Target, a MerR family transcriptional regulator from Bacteroidales: MDKAIEKIRFSHATRKYKYPVFEGRELIDQKTLAKMAGVSRQTVARWEELGFISRSDIGLSGNKYFVIKEVVSQLERLKDVK

Starting antibody Fv: VH: EVQLLESGGRLVQPGGSLTLSCAASGFTGPPPVSSWLRQAPGKGLEWVSGIVSRKDSTYYAASVKGRFTISRDNSKNTLYLQMNSLTADDTAVYYCAKDSEDEDLTVFMDYWGQGTLVTVSS VL: DIQMTQSPSTLSASVGDRVNITCRASQSIETDLAWYQQKPGKAPKFLMYKASILHTGVPSRFSGSGSGTEFTLTISSLQPDDFATYYCQHGARFPYTFGQGTKVEIK

A model of the two together, with the target as the first chain:
């Protein structure tokens, strides 16, 4: 988990990926999140299935996206609660 | 120490209903998934149902979907399986099992109860 | 749903033998696979996860390999305590199905 959070933060800070911004929120799809976290799409899908991360209520063209800062916060809560 | 204890297994007639319980203790936090599995006499393990602690989402094997309902009571640390419309094919030892959280957040059953026998026979 | 198929169904072996058990998934599960050991009258015991990582306390004679759709559990030198039935299980997505089992019997 720590490695995934670090990779997301690094990719975010270095602007390695392009993603839409809506009302100050940086939106990413499952594929991009997997690349940023350095995990498979299967792993991201399992994180969502188990309720460790969730997509935002905000959508573009009917699609729901993850918000980068929300994902980081959600994953950090997992490592702090135990 | 983590402990799981199933109860409620008994002899029932075909078409009958039964509720199984699984009392849990010793967990430091809620496991991500709690599951029921079964093993018919002389047969392999079959995953039956699971419930996701963070979402209250429920999942079922095709063989039991529509007949079985998984639920939990967090105040009692108890997992339930309501079984309806039972047939002889449902005769098995029923286990409750819970996963551990690990870094990859994968779902594997590292805690098991001892099982409770359900027999469906006329 | 992802189906898990084990082979062989039964394996006869002697103490000291090298034993290989195969598990195949109907779709790729990457490395999201666990192995369990079960002795008669007892609940299954967790052996390993992520295809190859041993659970705490499992002897080093157990090893696992594979990715994608084909996986192998190996016991390098079979011991009397290892006569049991072995199951694989995928952890990719619900439902988390099991293989049919492989019984390792004394020859």
């Amino acid at each position: 988990m720590d490695k995934a959070i670090e990779k997301i933060r690094f990719s975010h800070a270095t602007r390695k990926y392009k993603y839409p911004v809506f009302e100050g929120r940086e939106l990413i799809d499952q594929k991009t999140l997997a690349k940023m976290a350095g995990v498979s799409r299967q792993t991201v899908a399992r994180w969502e299935e188990l309720g460790f991360i969730s997509r935002s209520d905000i959508g573009l063209s009917g699609n729901k996206y993850f918000v980068i800062k929300e994902v980081v916060s959600q994953l950090e809560r997992l490592k702090d609660v135990k | 120490e983590v402990q799981l204890l199933e109860s409620g297994g008994r002899l029932v007639q075909p078409g009958g209903s039964l509720t199984l319980s699984c009392a849990a203790s010793g967990f430091t936090g809620p496991p991500p998934v709690s599951s029921w599995l079964r093993q018919a006499p002389g047969k392999g393990l079959e995953w039956v149902s699971g419930i996701v602690s963070r979402k209250d989402s429920t999942y079922y094997a095709a063989s039991v979907k529509g007949r079985f309902t998984i639920s939990r009571d967090n105040s009692k640390n108890t997992l339930y399986l309501q079984m309806n419309s039972l047939t002889a094919d449902d005769t098995a030892v029923y286990y409750c099992a819970k996963d551990s959280e690990d870094e990859d957040l994968t779902v594997f059953m590292d805690y098991w109860g001892q099982g409770t026998l359900v027999t469906v026979s006329s | 749903d992802i189906q898990m198929t084990q082979s062989p169904s039964t394996l006869s072996a002697s103490v000291g033998d090298r034993v290989n058990i195969t598990c195949r998934a109907s779709q790729s599960i990457e490395t999201d696979l666990a192995w369990y050991q079960q002795k008669p009258g007892k609940a299954p015991k967790f052996l390993m996860y992520k295809a190859s990582i041993l659970h705490t306390g499992v002897p080093s004679r157990f090893s696992g390999s594979g990715s994608g759709t084909e996986f192998t559990l190996t016991i390098s030198s079979l011991q009397p305590d290892d006569f049991a039935t072995y199951y694989c299980q995928h952890g990719a997505r619900f439902p988390y199905t099991f293989g049919q089992g492989t019984k390792v019997e004394i020859k």

The binder's heavy chain (HC) covers a largely hydrophobic patch of target Met1, Trp47, Leu50, Gly51 and Phe52. Its light chain (LC) meets polar Ser40, Gln42, Arg46 and Glu49. Binder residues carry HC or LC and are numbered sequentially along each chain; unprefixed residues are the target's. All structures and binding effects are computed, so experiments might show otherwise.

## Trial 1

Q: Does HC D110N/LC D32N bind more tightly or more loosely than the starting design?

A: More tightly, by prediction, making it the incumbent, the best design so far. LC Asn32 keeps the aspartate's hydrogen bond to Gln42 but gives up its salt bridge to Arg46. HC 110 has no steady contact either way. The contacts do not explain the gain.

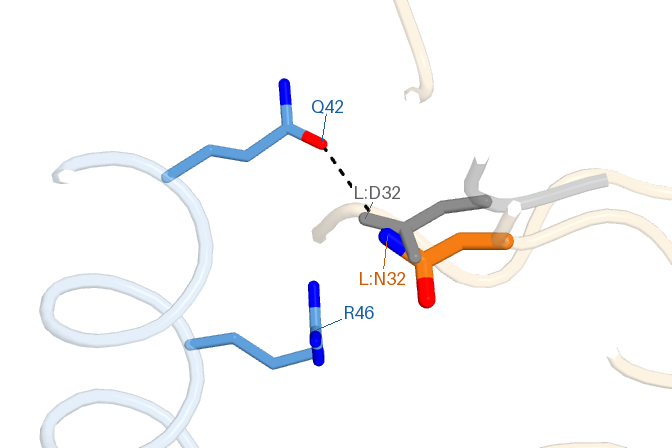
LC D32N with Gln42 and Arg46, showing the old side chain in gray, the new in orange and target residues in blue. These views use one predicted model apiece and draw its polar contacts as dashes; some don't hold up in repeat predictions, and the text doesn't count them.

## Trial 2

Q: Is binding preserved in HC Y59F/LC E30N?

A: No, predicted binding is greatly reduced. In the incumbent, LC Glu30 hydrogen-bonds to Ser40 and rests against Gln42, while HC Tyr59 only grazes Glu49. The variant cannot be placed reliably. Losing the better-connected glutamate is the likelier cause.

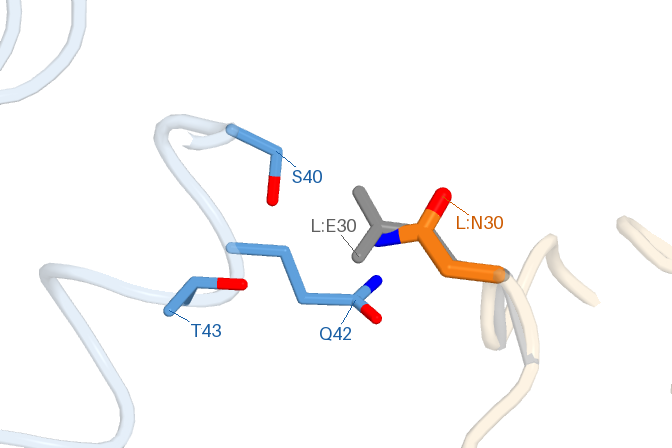
LC E30N overlaid on the earlier pose, with Ser40, Gln42 and Thr43.

## Trial 3

Q: How does binding shift, if at all, with LC G91S?

A: It shifts sharply upward in the prediction, and the change is kept. Like the glycine, LC Ser91 hardly reaches Arg46. Elsewhere, HC Glu103 and HC Asp104 gain hydrogen bonds to the Met1 backbone, and HC Val107 meets Phe52. Serine, less flexible than glycine, may help indirectly by settling neighbouring loops.

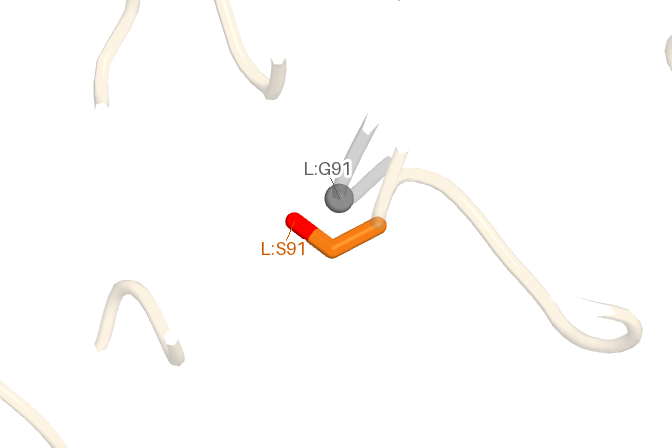
Close-up of LC G91S.

## Trial 4

Q: Compared with the incumbent, does HC V107I/LC S28T improve binding?

A: No, predicted binding is on a par, so the incumbent stays. HC Ile107 covers Leu50 and Phe52 as valine does. LC 28 bonds to Gln42 through its backbone, which either residue supplies.

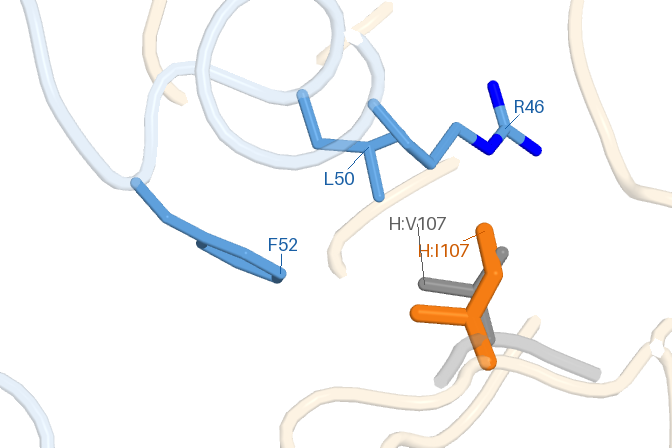
HC V107I with Arg46, Leu50 and Phe52.

## Trial 5

Q: Does HC R54F/D104M improve recognition of the target?

A: No, modelled recognition worsens greatly. HC Phe54 retains the arginine's contacts with Gly51, Phe52 and Leu78 and adds Val81. HC Met104 lies against Lys82, but both HC 103 and HC 104 lose their bonds to Met1. Extra nonpolar contact seems a poor substitute for that anchoring.

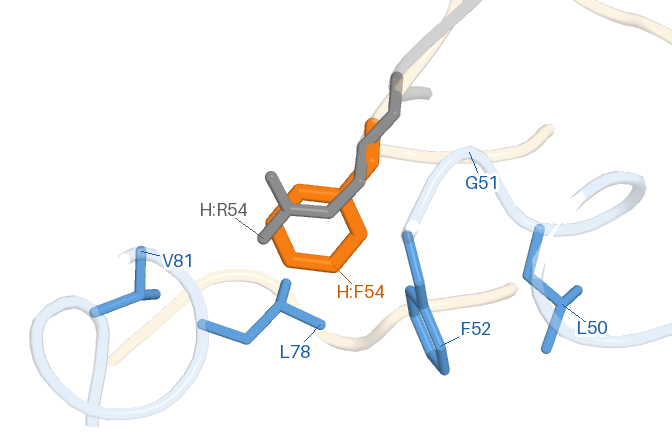
HC R54F with Gly51, Phe52, Leu78 and Val81.

## Trial 6

Q: Does LC E30L/F94Y bind more tightly or more loosely than the incumbent?

A: Far more loosely, by prediction, with no dependable pose. Leucine cannot reproduce the hydrogen bond from LC Glu30 to Ser40, and tyrosine adds a hydroxyl where LC Phe94 lies against Glu49 and Leu50. Either could be responsible.

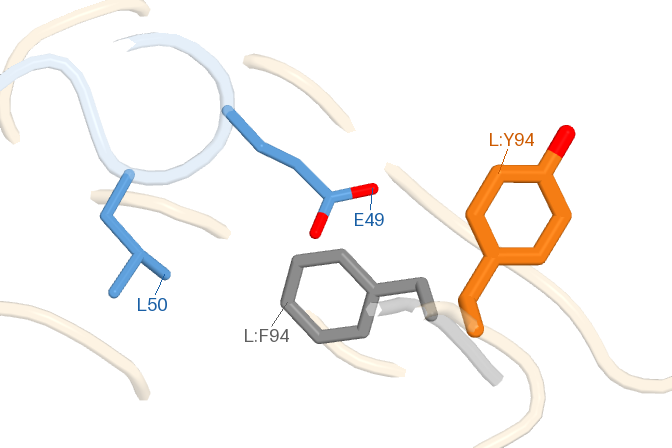
LC F94Y overlaid on the earlier pose, with Glu49 and Leu50.

## Trial 7

Q: Is binding preserved in HC K55R/L105I?

A: No, computed binding falls steeply. HC Leu105, in CDR-H3, nestles among Met1, Trp47, Phe52 and Leu78. Isoleucine makes no lasting contact, and the loop's bonds to Met1 vanish. HC Arg55 keeps the lysine's bond to the Glu48 backbone and adds one to Glu49, so suspicion falls on isoleucine, whose branching near the backbone may fit poorly.

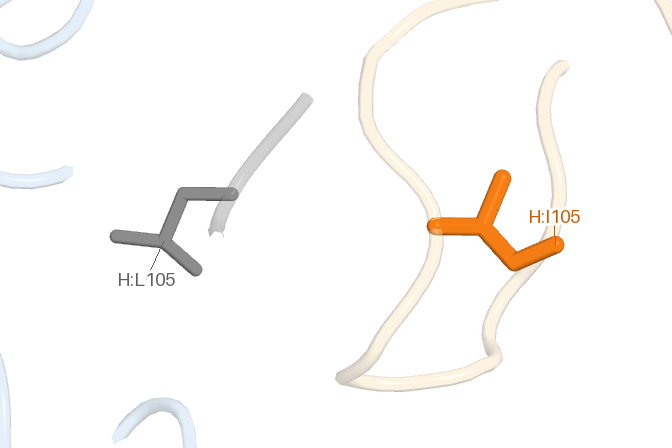
HC L105I, with the old binder overlaid on the new pose.

## Trial 8

Q: How does binding shift, if at all, with HC L105W/LC E30Q?

A: It shifts far downward in the prediction, leaving the pose uncertain. Tryptophan may be too bulky for the niche of HC Leu105, while glutamine removes the charge of LC Glu30 near Ser40. Their effects cannot be separated.

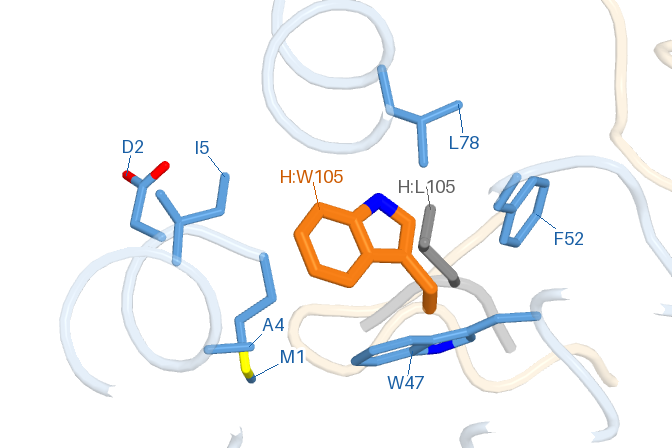
HC L105W with Met1, Trp47, Phe52 and Leu78.

## Trial 9

Q: Compared with the incumbent, does HC L105R/LC E30D improve binding?

A: No, predicted binding declines. HC Arg105 still touches Met1, Phe52 and Leu78 and bonds to the Leu78 backbone, but misses Trp47. The shorter LC Asp30 holds Ser40 but lets go of Gln42. HC Pro32 and HC Val107 also leave Phe52, suggesting poorer packing overall.

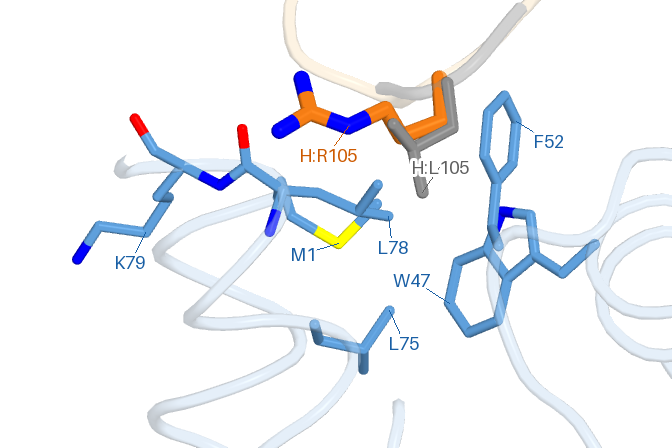
HC L105R with Met1, Trp47, Phe52 and Leu78.

## Trial 10

Q: Does HC D56G/E101R improve recognition?

A: Yes, modelled recognition improves, and both changes carry forward. Where HC Glu101 merely brushes Phe52, arginine lies along Phe52 and Leu78 and hydrogen-bonds to the backbones of Leu78 and Val81. A long hydrogen-bond donor plausibly suits carbonyls near a helix end. HC 56 has no steady contact, but nearby HC Arg54 gains a bond to the Gly51 backbone, so either change may contribute.

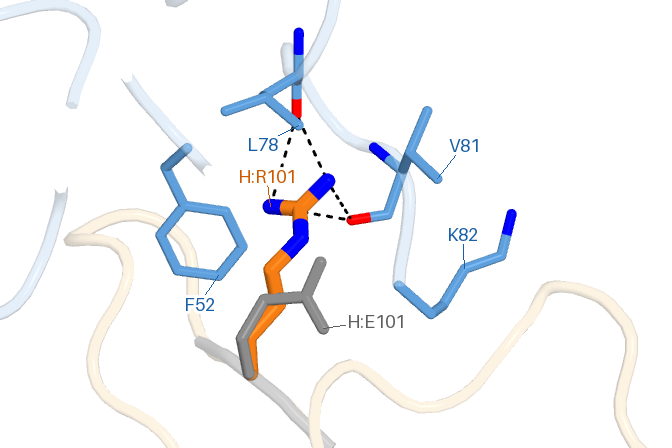
HC E101R with Phe52, Leu78, Val81 and Lys82.

## Trial 11

Q: Does HC V33I/LC R93H bind more tightly or more loosely?

A: Neither; it is expected to bind about as well, and is not kept. HC Ile33 rests on Leu50, which valine only skims, without evident benefit. LC 93 stays peripheral, grazing Glu49 and losing a faint contact with Arg46.

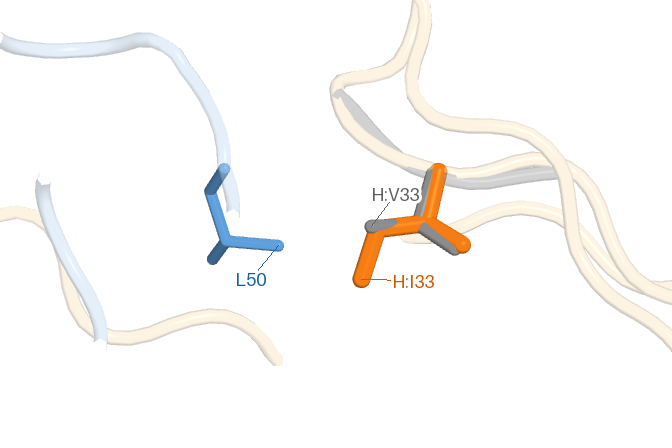
HC V33I with Leu50.

## Trial 12

Q: Is binding preserved in HC K55Y/R101Q?

A: No, predicted binding is much reduced. HC Gln101 keeps Phe52 but loses Leu78 and Val81. HC Tyr55 stays on Gly51, trading the bond to the Glu48 backbone for one to target Ser54. Both changes remove positive side chains that bond to target backbone, which may explain the drop.

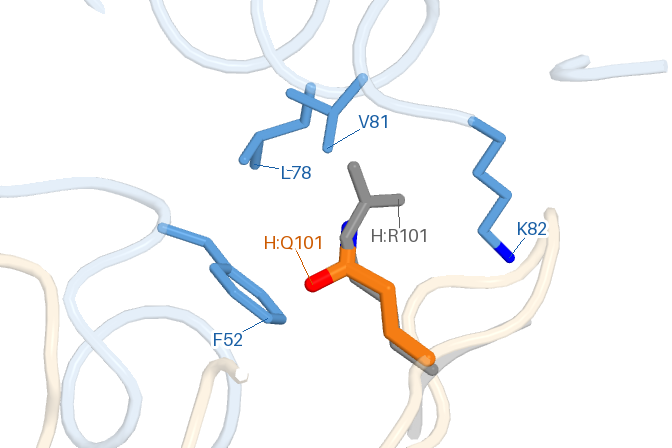
HC R101Q with Phe52, Leu78, Val81 and Lys82.

## Trial 13

Q: How does binding shift, if at all, with HC R101K/D104G?

A: Downward, by prediction. HC Lys101 keeps the charge but loses arginine's packing and hydrogen bonds, only skimming Val81 and Lys82, so charge alone seems insufficient. With HC Gly104, the bonds from HC 103 and HC 104 to Met1 are also gone, and either loss could matter.

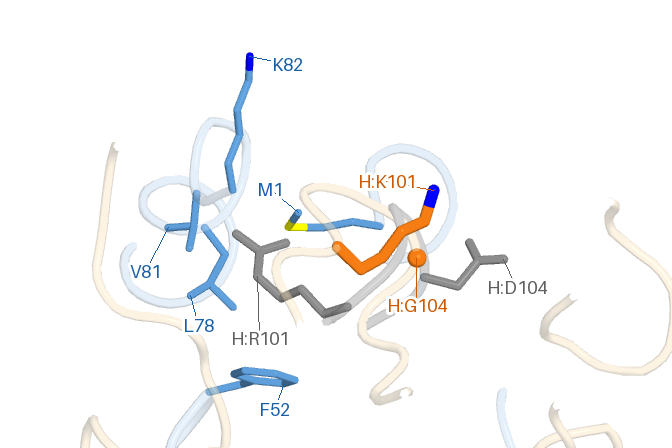
HC R101K/D104G with Met1, Phe52, Leu78, Val81 and Lys82.

## Trial 14

Q: Compared with the incumbent, does LC S91T improve binding?

A: No, computed binding is level, and serine stays. In the present incumbent, LC Ser91 bonds to Arg46 through its backbone. Threonine does the same, its extra methyl apparently tolerated.

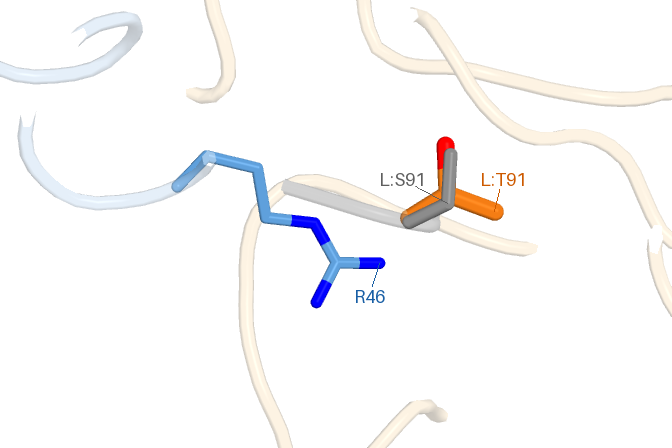
LC S91T with Arg46.

## Trial 15

Q: Does HC E103K/LC Y96W improve recognition?

A: No; modelled recognition is essentially unaffected, and the incumbent stands. HC Lys103 loses the backbone bond to Met1, and LC Trp96 lacks tyrosine's bond to Arg46. LC Ser91 also releases Arg46, but the HC Leu105 backbone engages it and LC Asn32 switches to it from Gln42, perhaps compensating.

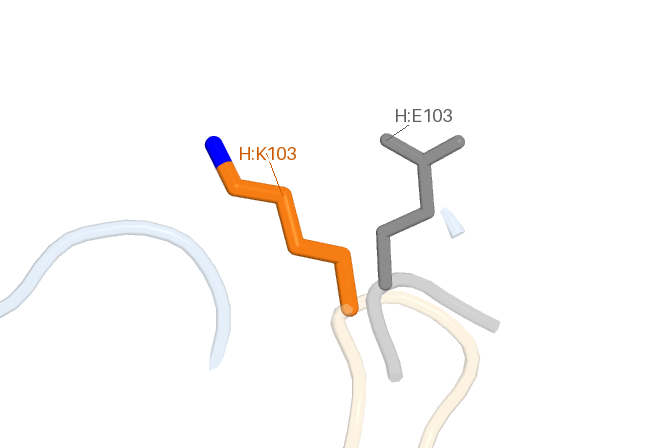
Close-up of HC E103K.

## What the target wants

The best design comes from trial 10, combining HC D56G/E101R/D110N with LC D32N/G91S. It has a confidently modelled interface and is predicted to bind far better than the start.

Its sequence: VH: EVQLLESGGRLVQPGGSLTLSCAASGFTGPPPVSSWLRQAPGKGLEWVSGIVSRKGSTYYAASVKGRFTISRDNSKNTLYLQMNSLTADDTAVYYCAKDSRDEDLTVFMNYWGQGTLVTVSS VL: DIQMTQSPSTLSASVGDRVNITCRASQSIETNLAWYQQKPGKAPKFLMYKASILHTGVPSRFSGSGSGTEFTLTISSLQPDDFATYYCQHSARFPYTFGQGTKVEIK

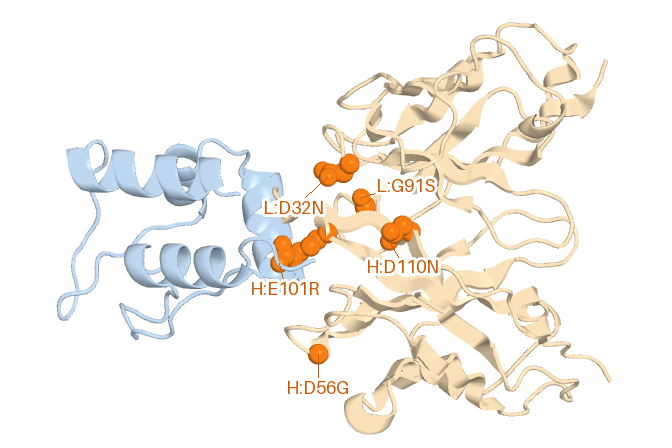
The final complex, with the target pale blue, the binder pale orange and changed side chains as orange spheres.

The predictions favor a CDR-H3 that covers the hydrophobic patch around Phe52 with leucine at HC 105 and valine or isoleucine at HC 107. Around that patch, they favor side chains that hydrogen-bond to target backbone: HC Arg101, HC Asp104, HC Arg54 and HC Lys55. On the polar side, they favor LC Glu30 and LC Asn32 by Ser40 and Gln42, with LC Phe94 against Glu49 and Leu50. Serine or threonine is preferred to glycine at LC 91, the only position tested alone.

Although paired changes leave individual blame uncertain, the predictions argue against reshaping HC Leu105, replacing HC Arg101 even with lysine, removing the LC Glu30 carboxylate, or trading the bonds to Met1 for hydrophobic bulk.